Substitutions in an antibody Fv against a Flavobacterium lipocalin-like protein

A lysine on one strand of the target lay where the two antibody chains met, with a glutamate from each paired to its charge and a phenylalanine resting alongside. The target was a lipocalin-like domain-containing protein from Flavobacterium branchiophilum. All structures and effects on binding came from a model's assessment of predicted interfaces, and none was measured.

Target sequence: MTFKNLFLIGLGMLFFSCTPSKPIEEAKINGYWEIQNVVLPDGSEKGYKVNESIDYFEIKNHKGFRKKVHPQLDGSYLVSDDFEDVKVIQQSGKSYLVYPKTKDTVKEEILQASEHFLVLKDAKGFEYQYNRQEPYSKK

Starting Fv: VH: EVKLLESGGGLVQPGGSLKLSCAASGFTFSDSSMNWVRQAPGKGLEWIGEIDPSGTTINYTPSLKDKFIISRDNAKNTLYLQMIKVRSEDTALYYCVREEQEKSTFDSWGQGTLVTVSA VL: QAVVTQESALTTSPGETVTLTCRSSTGAVAMGHFANWVQEKPDHLFTGLIGGTSNRVPGVPARFSGSLIGDKAALTITGAQTEDEAIYFCALEGPDDTVFGGGTKLTVL

Predicted structure:
Amino acid sequence: MTFKNLFLIGLGMLFFSCTPSKPIEEAKINGYWEIQNVVLPDGSEKGYKVNESIDYFEIKNHKGFRKKVHPQLDGSYLVSDDFEDVKVIQQSGKSYLVYPKTKDTVKEEILQASEHFLVLKDAKGFEYQYNRQEPYSKK
Amino acid sequence: EVKLLESGGGLVQPGGSLKLSCAASGFTFSDSSMNWVRQAPGKGLEWIGEIDPSGTTINYTPSLKDKFIISRDNAKNTLYLQMIKVRSEDTALYYCVREEQEKSTFDSWGQGTLVTVSA
Amino acid sequence: QAVVTQESALTTSPGETVTLTCRSSTGAVAMGHFANWVQEKPDHLFTGLIGGTSNRVPGVPARFSGSLIGDKAALTITGAQTEDEAIYFCALEGPDDTVFGGGTKLTVL
């Protein structure tokens, strides 16, 4: 056994550790999300404690809305009438949330949408990291 | 310089079929949602359906769902409308329409292709 | 499916401000819905004006603006021109379908 053979095996293992990125599954965006962390453009992070508000997404066929809800002690949600209408679009292999009714047509890249995590990046490079929340109430 | 050119219209007998095409240029076709819209003589506009950039999400006006099939070929920059068992009320100008994605505008319209359904 | 209702006809004069409205039978002009406005001129010449409720298509004159007014989507022409005489269609885009209104014929004296 020679060192050249061990080195080639190790290099091949590095190649096999590269996995292609998964396409964003739109249905995973739906539901309730609590902000946990923000990564600033310089790479520094700002963590969040328990939050009094939750983001709720309801999207079907690339169109829907985002709203703030507030969990209550009785297990219900306090729902405001404030909605932001949203679309999911794809451009050049990336997925985005766009808010066409906002003044500057706000756009956020969807970096991850999974069972437990939602990661969004705004145009200024701020990365918002959310954990999925279970609803408290069925009201 | 966005261009949309419909073709494949013409005279067709009731019960026949017809496939319309829309050739697209001047934009990244594979990043755009596309729509078919028609206008019958003396009538307003009727939305037929839409197809998303990947071709996986297709929506139709409910009353037209089993009469039309929308498809796209992103390698050929072409949108299609297959018309099945046409009837006289399907006589119309048929338009290919792009939706600009970020602002949700129907910003580009073709000149239309005329379908005439006549015995 | 929703019915989208527009005024059948409106008359204005050059220089005046006129507002066209667009209403859904379900009341849904917001909350996952986006209004589009399209102009038809003679010989079936269609021009997109407004989409996403308020976004002007590039090249459309600044006198055209889109908004929500109460439970309606609105197209406002501020300082109407004689060339604005046309038929204006509203379309309400939602997650399941898009529905056009019947169109408003705008007459400019």

Heavy and light chain residues carry the prefixes H: and L:, and target residues carry none. Numbering is sequential along each chain. The central lysine was Lys87, and its glutamate partners were H:Glu99 and L:Glu93.

Trial 1, L:Met31His, was predicted to be harmless, leaving the design about level with the start. In CDR-L1, methionine had lain against Phe65 and Phe83, whereas histidine reached only Phe83. Covering Phe65 from this position seemed dispensable, but the starting design was retained.

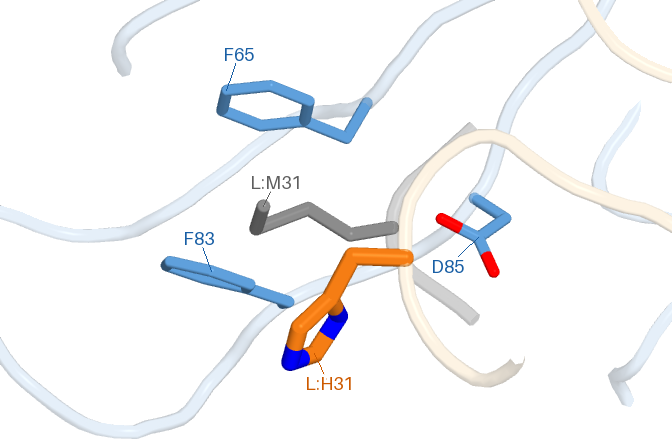
L:Met31His near Phe65, Phe83 and Asp85, with the old side chain gray, the new one orange and target residues blue. In every panel, a dashed line is a polar contact in that particular model; some don't hold up in repeat predictions, and the text doesn't count them.

In trial 2, L:Asn55Lys was predicted to be harmful. This CDR-L2 position kept its hydrogen bond to the Pro100 backbone and added one to the Thr102 backbone. Elsewhere H:Gln101 gained a backbone bond to Lys87, but L:Glu93 lost its salt bridge to that lysine and H:Glu102 its packing against Gln91. Extra positive charge may have suited this lysine-rich surface poorly.

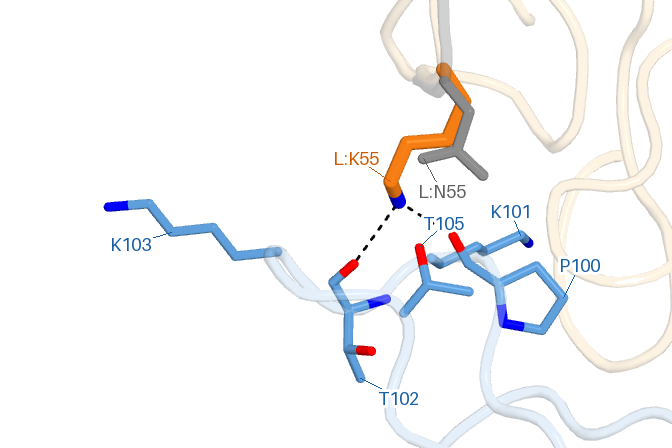
L:Asn55Lys beside Pro100, Lys101 and Thr102.

Trial 3 combined H:Asn59Thr, H:Glu99Lys and L:Gly32Asn, and was predicted to be very harmful. The original residues had supplied, respectively, a hydrogen bond to Asn61, a salt bridge to Lys87 and a backbone hydrogen bond to Asp85. The variant could not be placed reliably. Repulsion from Lys87 was plausible, though the substitutions were not separated here.

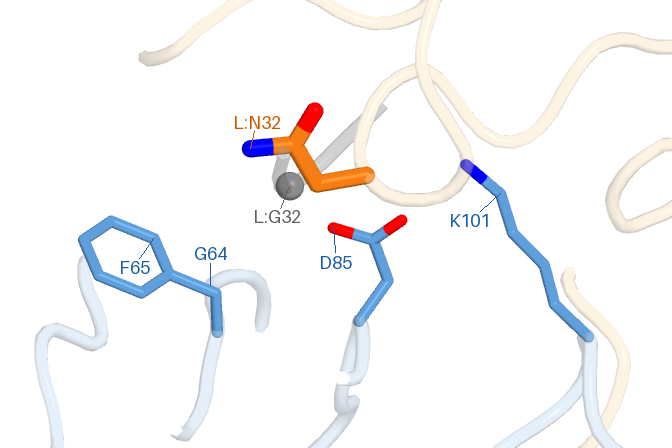
L:Gly32Asn laid onto the earlier pose, near Gly64, Phe65 and Asp85.

H:Glu99Arg, H:Lys103Gly and L:Ser54Gly, together in trial 4, were also predicted to be very harmful. No dependable binding geometry emerged. H:Lys103 had only grazed Pro100 and Thr105, as L:Ser54 had Lys101. Reversing the charge opposite Lys87 was again a suspect, although the new glycines could also have loosened their loops.

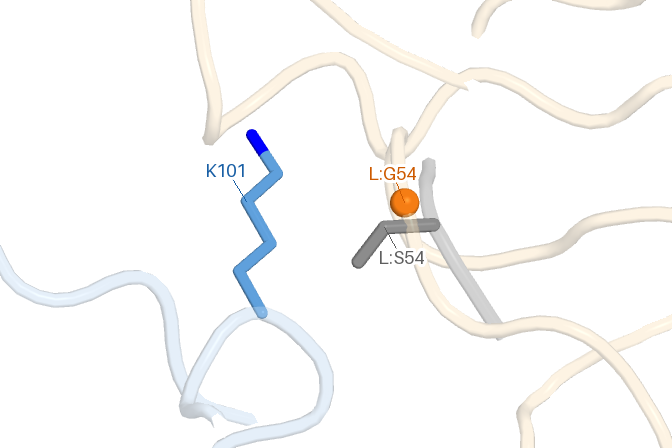
L:Ser54Gly laid onto the earlier pose, beside Lys101.

Trial 5 introduced L:Phe34Leu, L:Asn55Gly and L:Gly94Glu, a set predicted to be severely harmful. The phenylalanine had nestled among Asp85, Lys87, Pro100 and Lys101, the asparagine had bonded to the Pro100 backbone, and the glycine's backbone had bonded to Lys63. Without a trustworthy structure for the variant, lost packing could not be distinguished from crowding in CDR-L3.

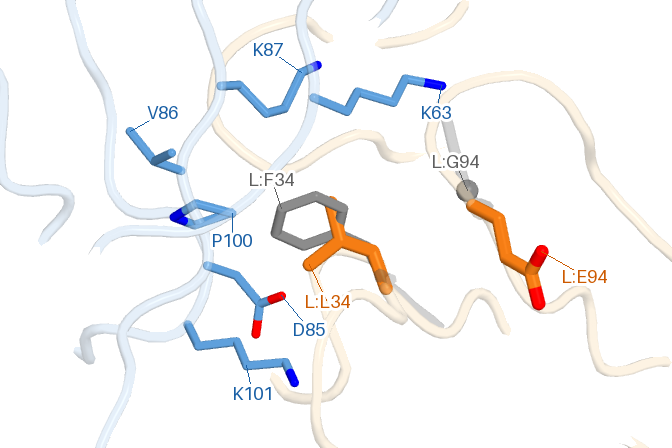
L:Phe34Leu and L:Gly94Glu with Lys63, Asp85, Lys87 and Pro100.

For trial 6, H:Asp52Asn, L:Phe34Tyr and L:Pro95Phe were jointly predicted to be very harmful. The aspartate had hydrogen-bonded to His62, while the proline had rested against Lys60 and bonded through its backbone to Asn61. The set removed a charge, added a hydroxyl to a closely surrounded ring and replaced a rigid loop residue. The resulting complex was too uncertain to show which mattered.

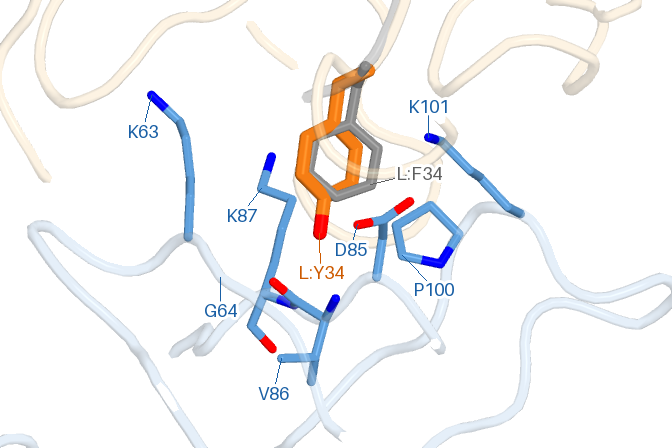
L:Phe34Tyr laid onto the earlier pose, among Asp85, Lys87, Pro100 and Lys101.

Trial 7 made H:Thr57Leu, H:Asn59Met and L:Ser54Pro, and was predicted to be helpful. In CDR-H2, leucine lay against Asn61 and His62 as threonine had, and methionine exchanged a hydrogen bond to Asn61 for packing. In CDR-L2, proline settled against Lys101, which serine had scarcely reached.

Elsewhere, H:Ser54 and H:Gln101 gained hydrogen bonds to Gln90 and H:Ser104 met Pro100, although L:Glu93 let go of Lys63. Closer nonpolar contact may have explained the gain, but no single substitution could be credited. All three were carried forward in the best design so far.

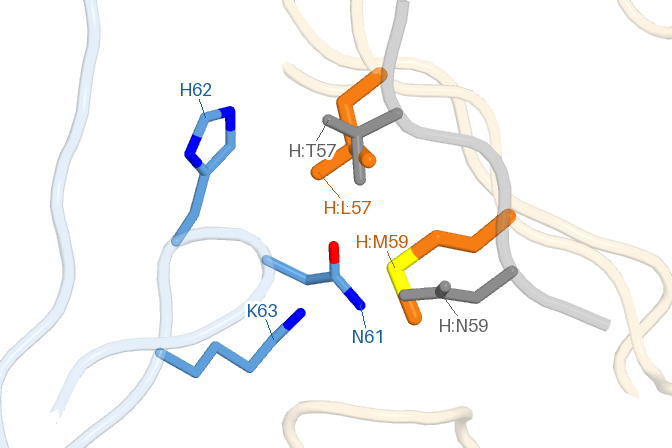
H:Thr57Leu and H:Asn59Met beside Asn61, His62 and Lys63.

Against that design, L:Pro54Arg in trial 8 was predicted to be harmful. Arginine stayed against Lys101 and added a hydrogen bond to its backbone, while H:Ser54 lost its bond to Gln90. The new bond perhaps failed to repay the cost of putting a flexible, positive side chain beside a lysine.

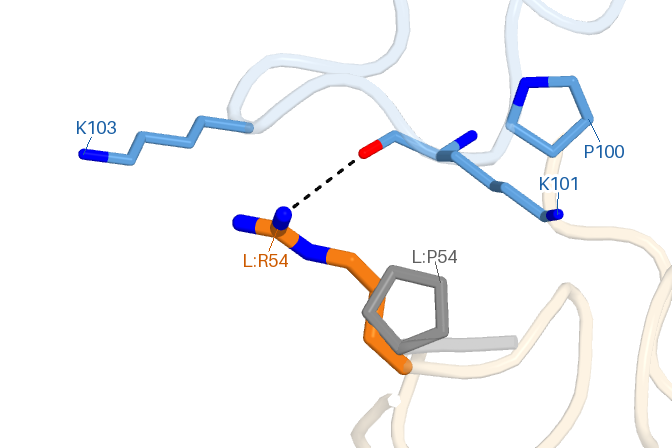
L:Pro54Arg near Pro100, Lys101 and Lys103.

Trial 9, comprising L:Ala30Glu, L:Gly32Asp and L:Pro95Asp, was predicted to be very harmful. The old residues had used their backbones to bond to Lys101, Asp85 and Asn61, respectively, and the variant had no credible placement. Nearby lysines evidently did not make acids welcome everywhere. The substitutions may have distorted the loops or repelled Asp85.

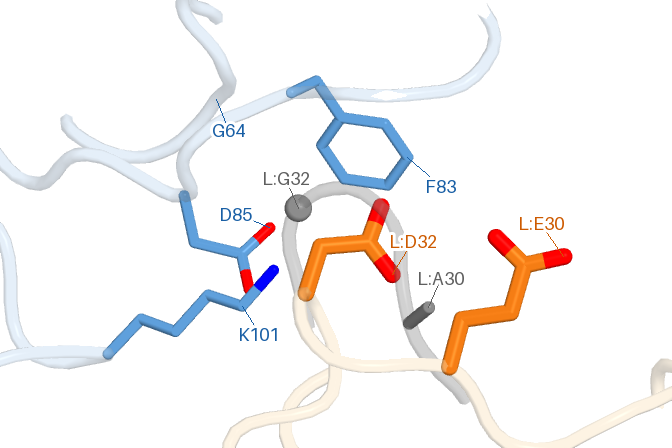
L:Gly32Asp and L:Ala30Glu with Gly64, Phe83, Asp85 and Lys101.

On its own, L:Asp96Trp in trial 10 was predicted to be strongly harmful. The CDR-L3 aspartate had formed a salt bridge with Lys60, whereas tryptophan found no lasting partner. The Fv shifted, and heavy chain contacts with His62, Gln90 and Pro100 were lost. Either the charge pair had helped orient the binder or the bulky ring could not be accommodated, or perhaps both.

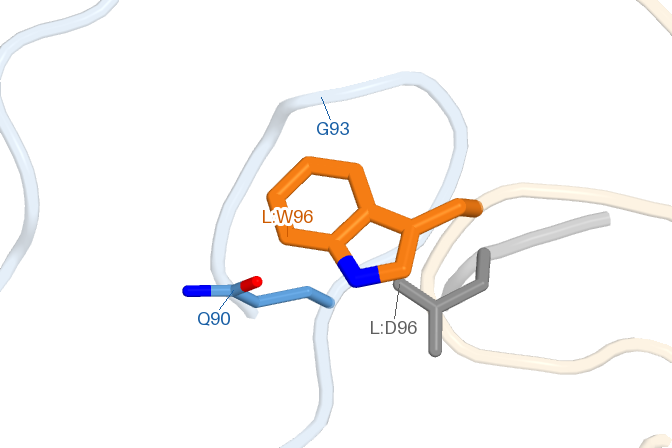
L:Asp96Trp with the old binder laid onto the new pose, showing Gln90 and Gly93.

Trial 11 tested H:Lys103Phe, which was predicted to be harmful. The CDR-H3 lysine had only brushed the target's Pro100 and Lys103. Phenylalanine leaned on Thr105, and L:Glu93 gained a salt bridge to Lys87, but neighbouring H:Glu102 lost its hydrogen bond to Gln91. Fitting the ring may have disturbed the loop.

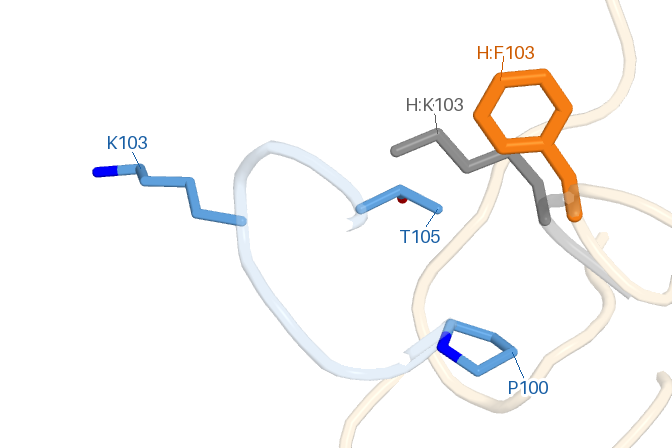
H:Lys103Phe beside the target's Pro100, Lys103 and Thr105.

In trial 12, L:Met31Ala was predicted to be harmless, with no clear gain, and was not kept. Even alanine touched both Phe65 and Phe83. L:Glu93 gained salt bridges to Lys63 and Lys87, while hydrogen bonds from H:Ser54 to Gln90 and L:Ala30 to Lys101 disappeared. As with histidine, the result suggested a tolerant position.

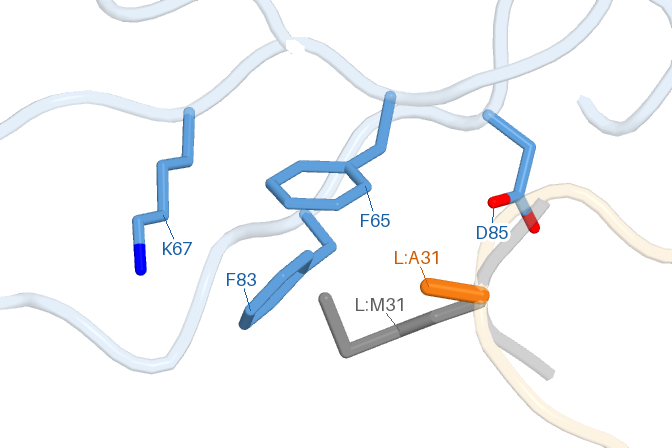
L:Met31Ala near Phe65, Lys67, Phe83 and Asp85.

L:Gly32Asn, made alone in trial 13, was predicted to be very harmful. Glycine's backbone had bonded to Asp85, and with asparagine the Fv no longer docked convincingly. This close approach probably left little room for a side chain. The substitution could therefore have accounted for trial 3 even without the charge reversal.

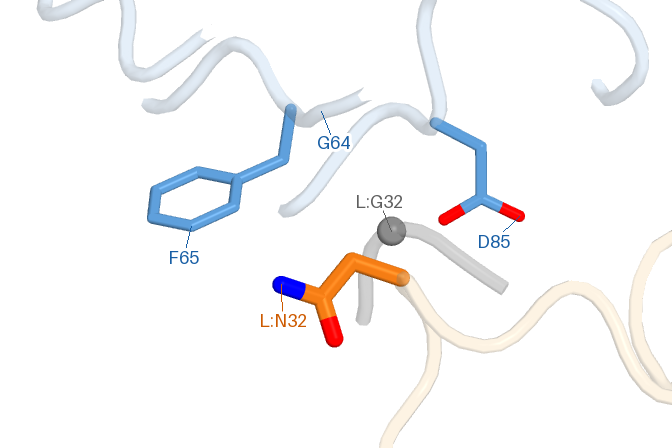
L:Gly32Asn with Gly64, Phe65 and Asp85.

Trial 14, L:Phe34Ile, was predicted to be harmful. Isoleucine preserved contact with Lys87 and Pro100 but gave up the ring's contacts with Lys63, Asp85 and Lys101. Packing by H:Ser104 and L:Pro95 was also lost, and new salt bridges from L:Glu93 did not compensate. A short, branched side chain apparently could not span the surface that the flat ring had covered.

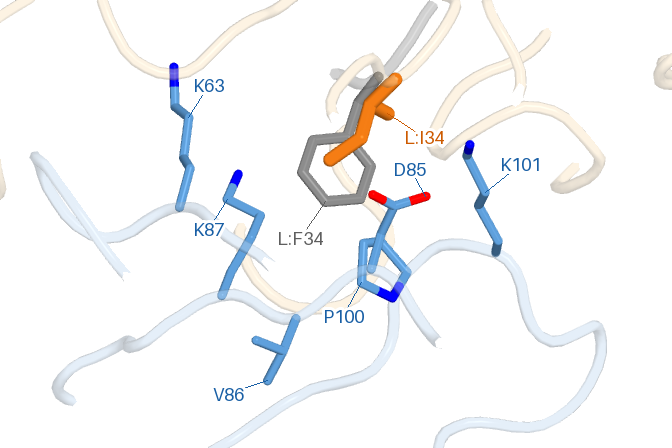
L:Phe34Ile among Lys63, Asp85, Lys87, Pro100 and Lys101.

The reversion H:Leu57Thr in trial 15 was predicted to be helpful and became the best design so far. Both residues lay against Asn61 and His62, so the local contacts did not explain the difference, though a small polar residue may have suited those polar neighbours. Farther away, L:Met31 gained a backbone bond to Asp85 and L:Glu93 paired with Lys87, while L:Ala30 lost its bond to Lys101 and L:Phe34 its contact with Lys63. By inference, the benefit in trial 7 had come from one or both of the other substitutions.

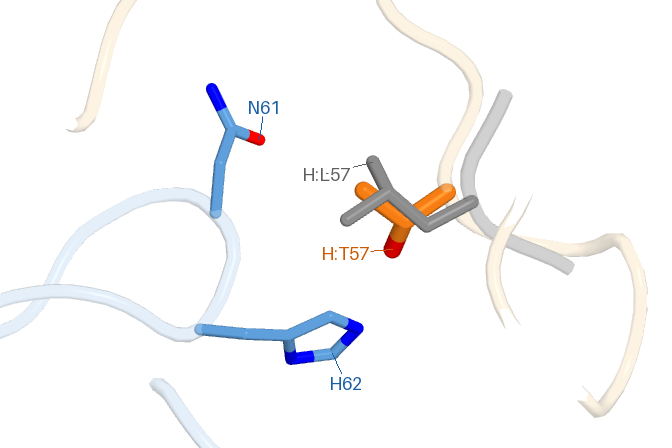
H:Leu57Thr beside Asn61 and His62.

Made on this updated design, L:Gly32Tyr in trial 16 was predicted to be severely harmful. A large ring now occupied the position whose backbone had bonded to Asp85, and no reliable complex was obtained. Crowding was again a reasonable explanation.

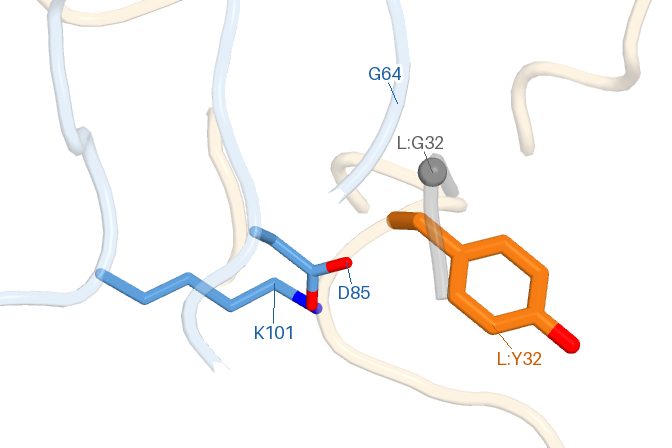
L:Gly32Tyr laid onto the earlier pose, near Gly64, Asp85 and Lys101.

Trial 17, L:Gly32Ala, was likewise predicted to be very harmful. Just a methyl group at the Asp85 contact left the binding geometry unresolved. Since small, polar and aromatic replacements all fared badly, the loop probably needed either glycine's lack of bulk or a backbone conformation that other residues adopt poorly.

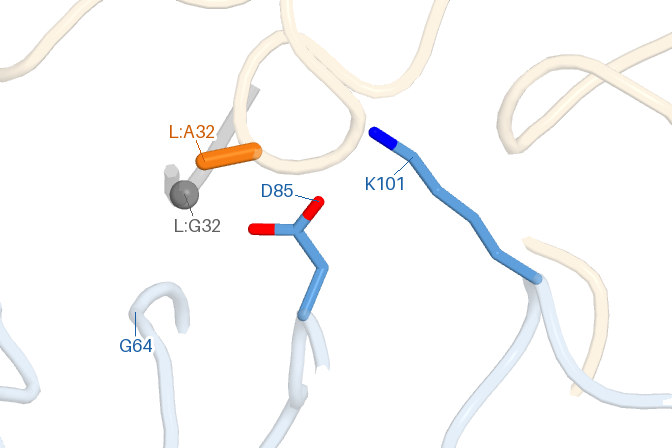
L:Gly32Ala laid onto the earlier pose, near Gly64, Asp85 and Lys101.

The best design overall came from trial 15 and differed from the start only by H:Asn59Met and L:Ser54Pro. It was predicted to be far better than the starting Fv, with a confidently modelled interface.

Final Fv: VH: EVKLLESGGGLVQPGGSLKLSCAASGFTFSDSSMNWVRQAPGKGLEWIGEIDPSGTTIMYTPSLKDKFIISRDNAKNTLYLQMIKVRSEDTALYYCVREEQEKSTFDSWGQGTLVTVSA VL: QAVVTQESALTTSPGETVTLTCRSSTGAVAMGHFANWVQEKPDHLFTGLIGGTPNRVPGVPARFSGSLIGDKAALTITGAQTEDEAIYFCALEGPDDTVFGGGTKLTVL

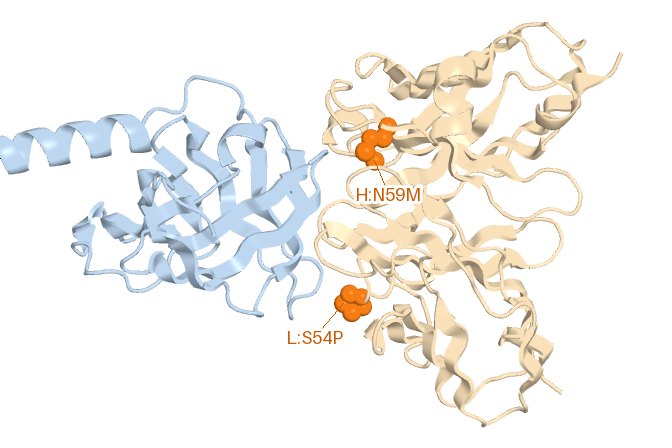
The final complex, with the target pale blue, the binder pale orange and the side chains of H:Met59 and L:Pro54 as orange spheres.

Overall, the predictions favored acids placed directly opposite the target's lysines: H:Glu50 at Lys63, H:Glu99 and L:Glu93 at Lys87, H:Glu102 at Lys107 and L:Asp96 at Lys60. Of these, only L:Asp96 was tested alone. In CDR-L1 they favored L:Gly32 against Asp85 and the aromatic ring of L:Phe34 across Lys87, Pro100 and Lys101, while L:Met31 tolerated histidine or alanine. They also preferred the small, polar H:Thr57 and, as a pair, the nonpolar H:Met59 against Asn61 and L:Pro54 against Lys101.

The predictions argued against any side chain at L:Gly32, positive charge at L:Pro54 or L:Asn55, and bulky aromatics in place of L:Asp96 or H:Lys103. They also gave little reason to pursue a new local contact at the expense of established ones elsewhere.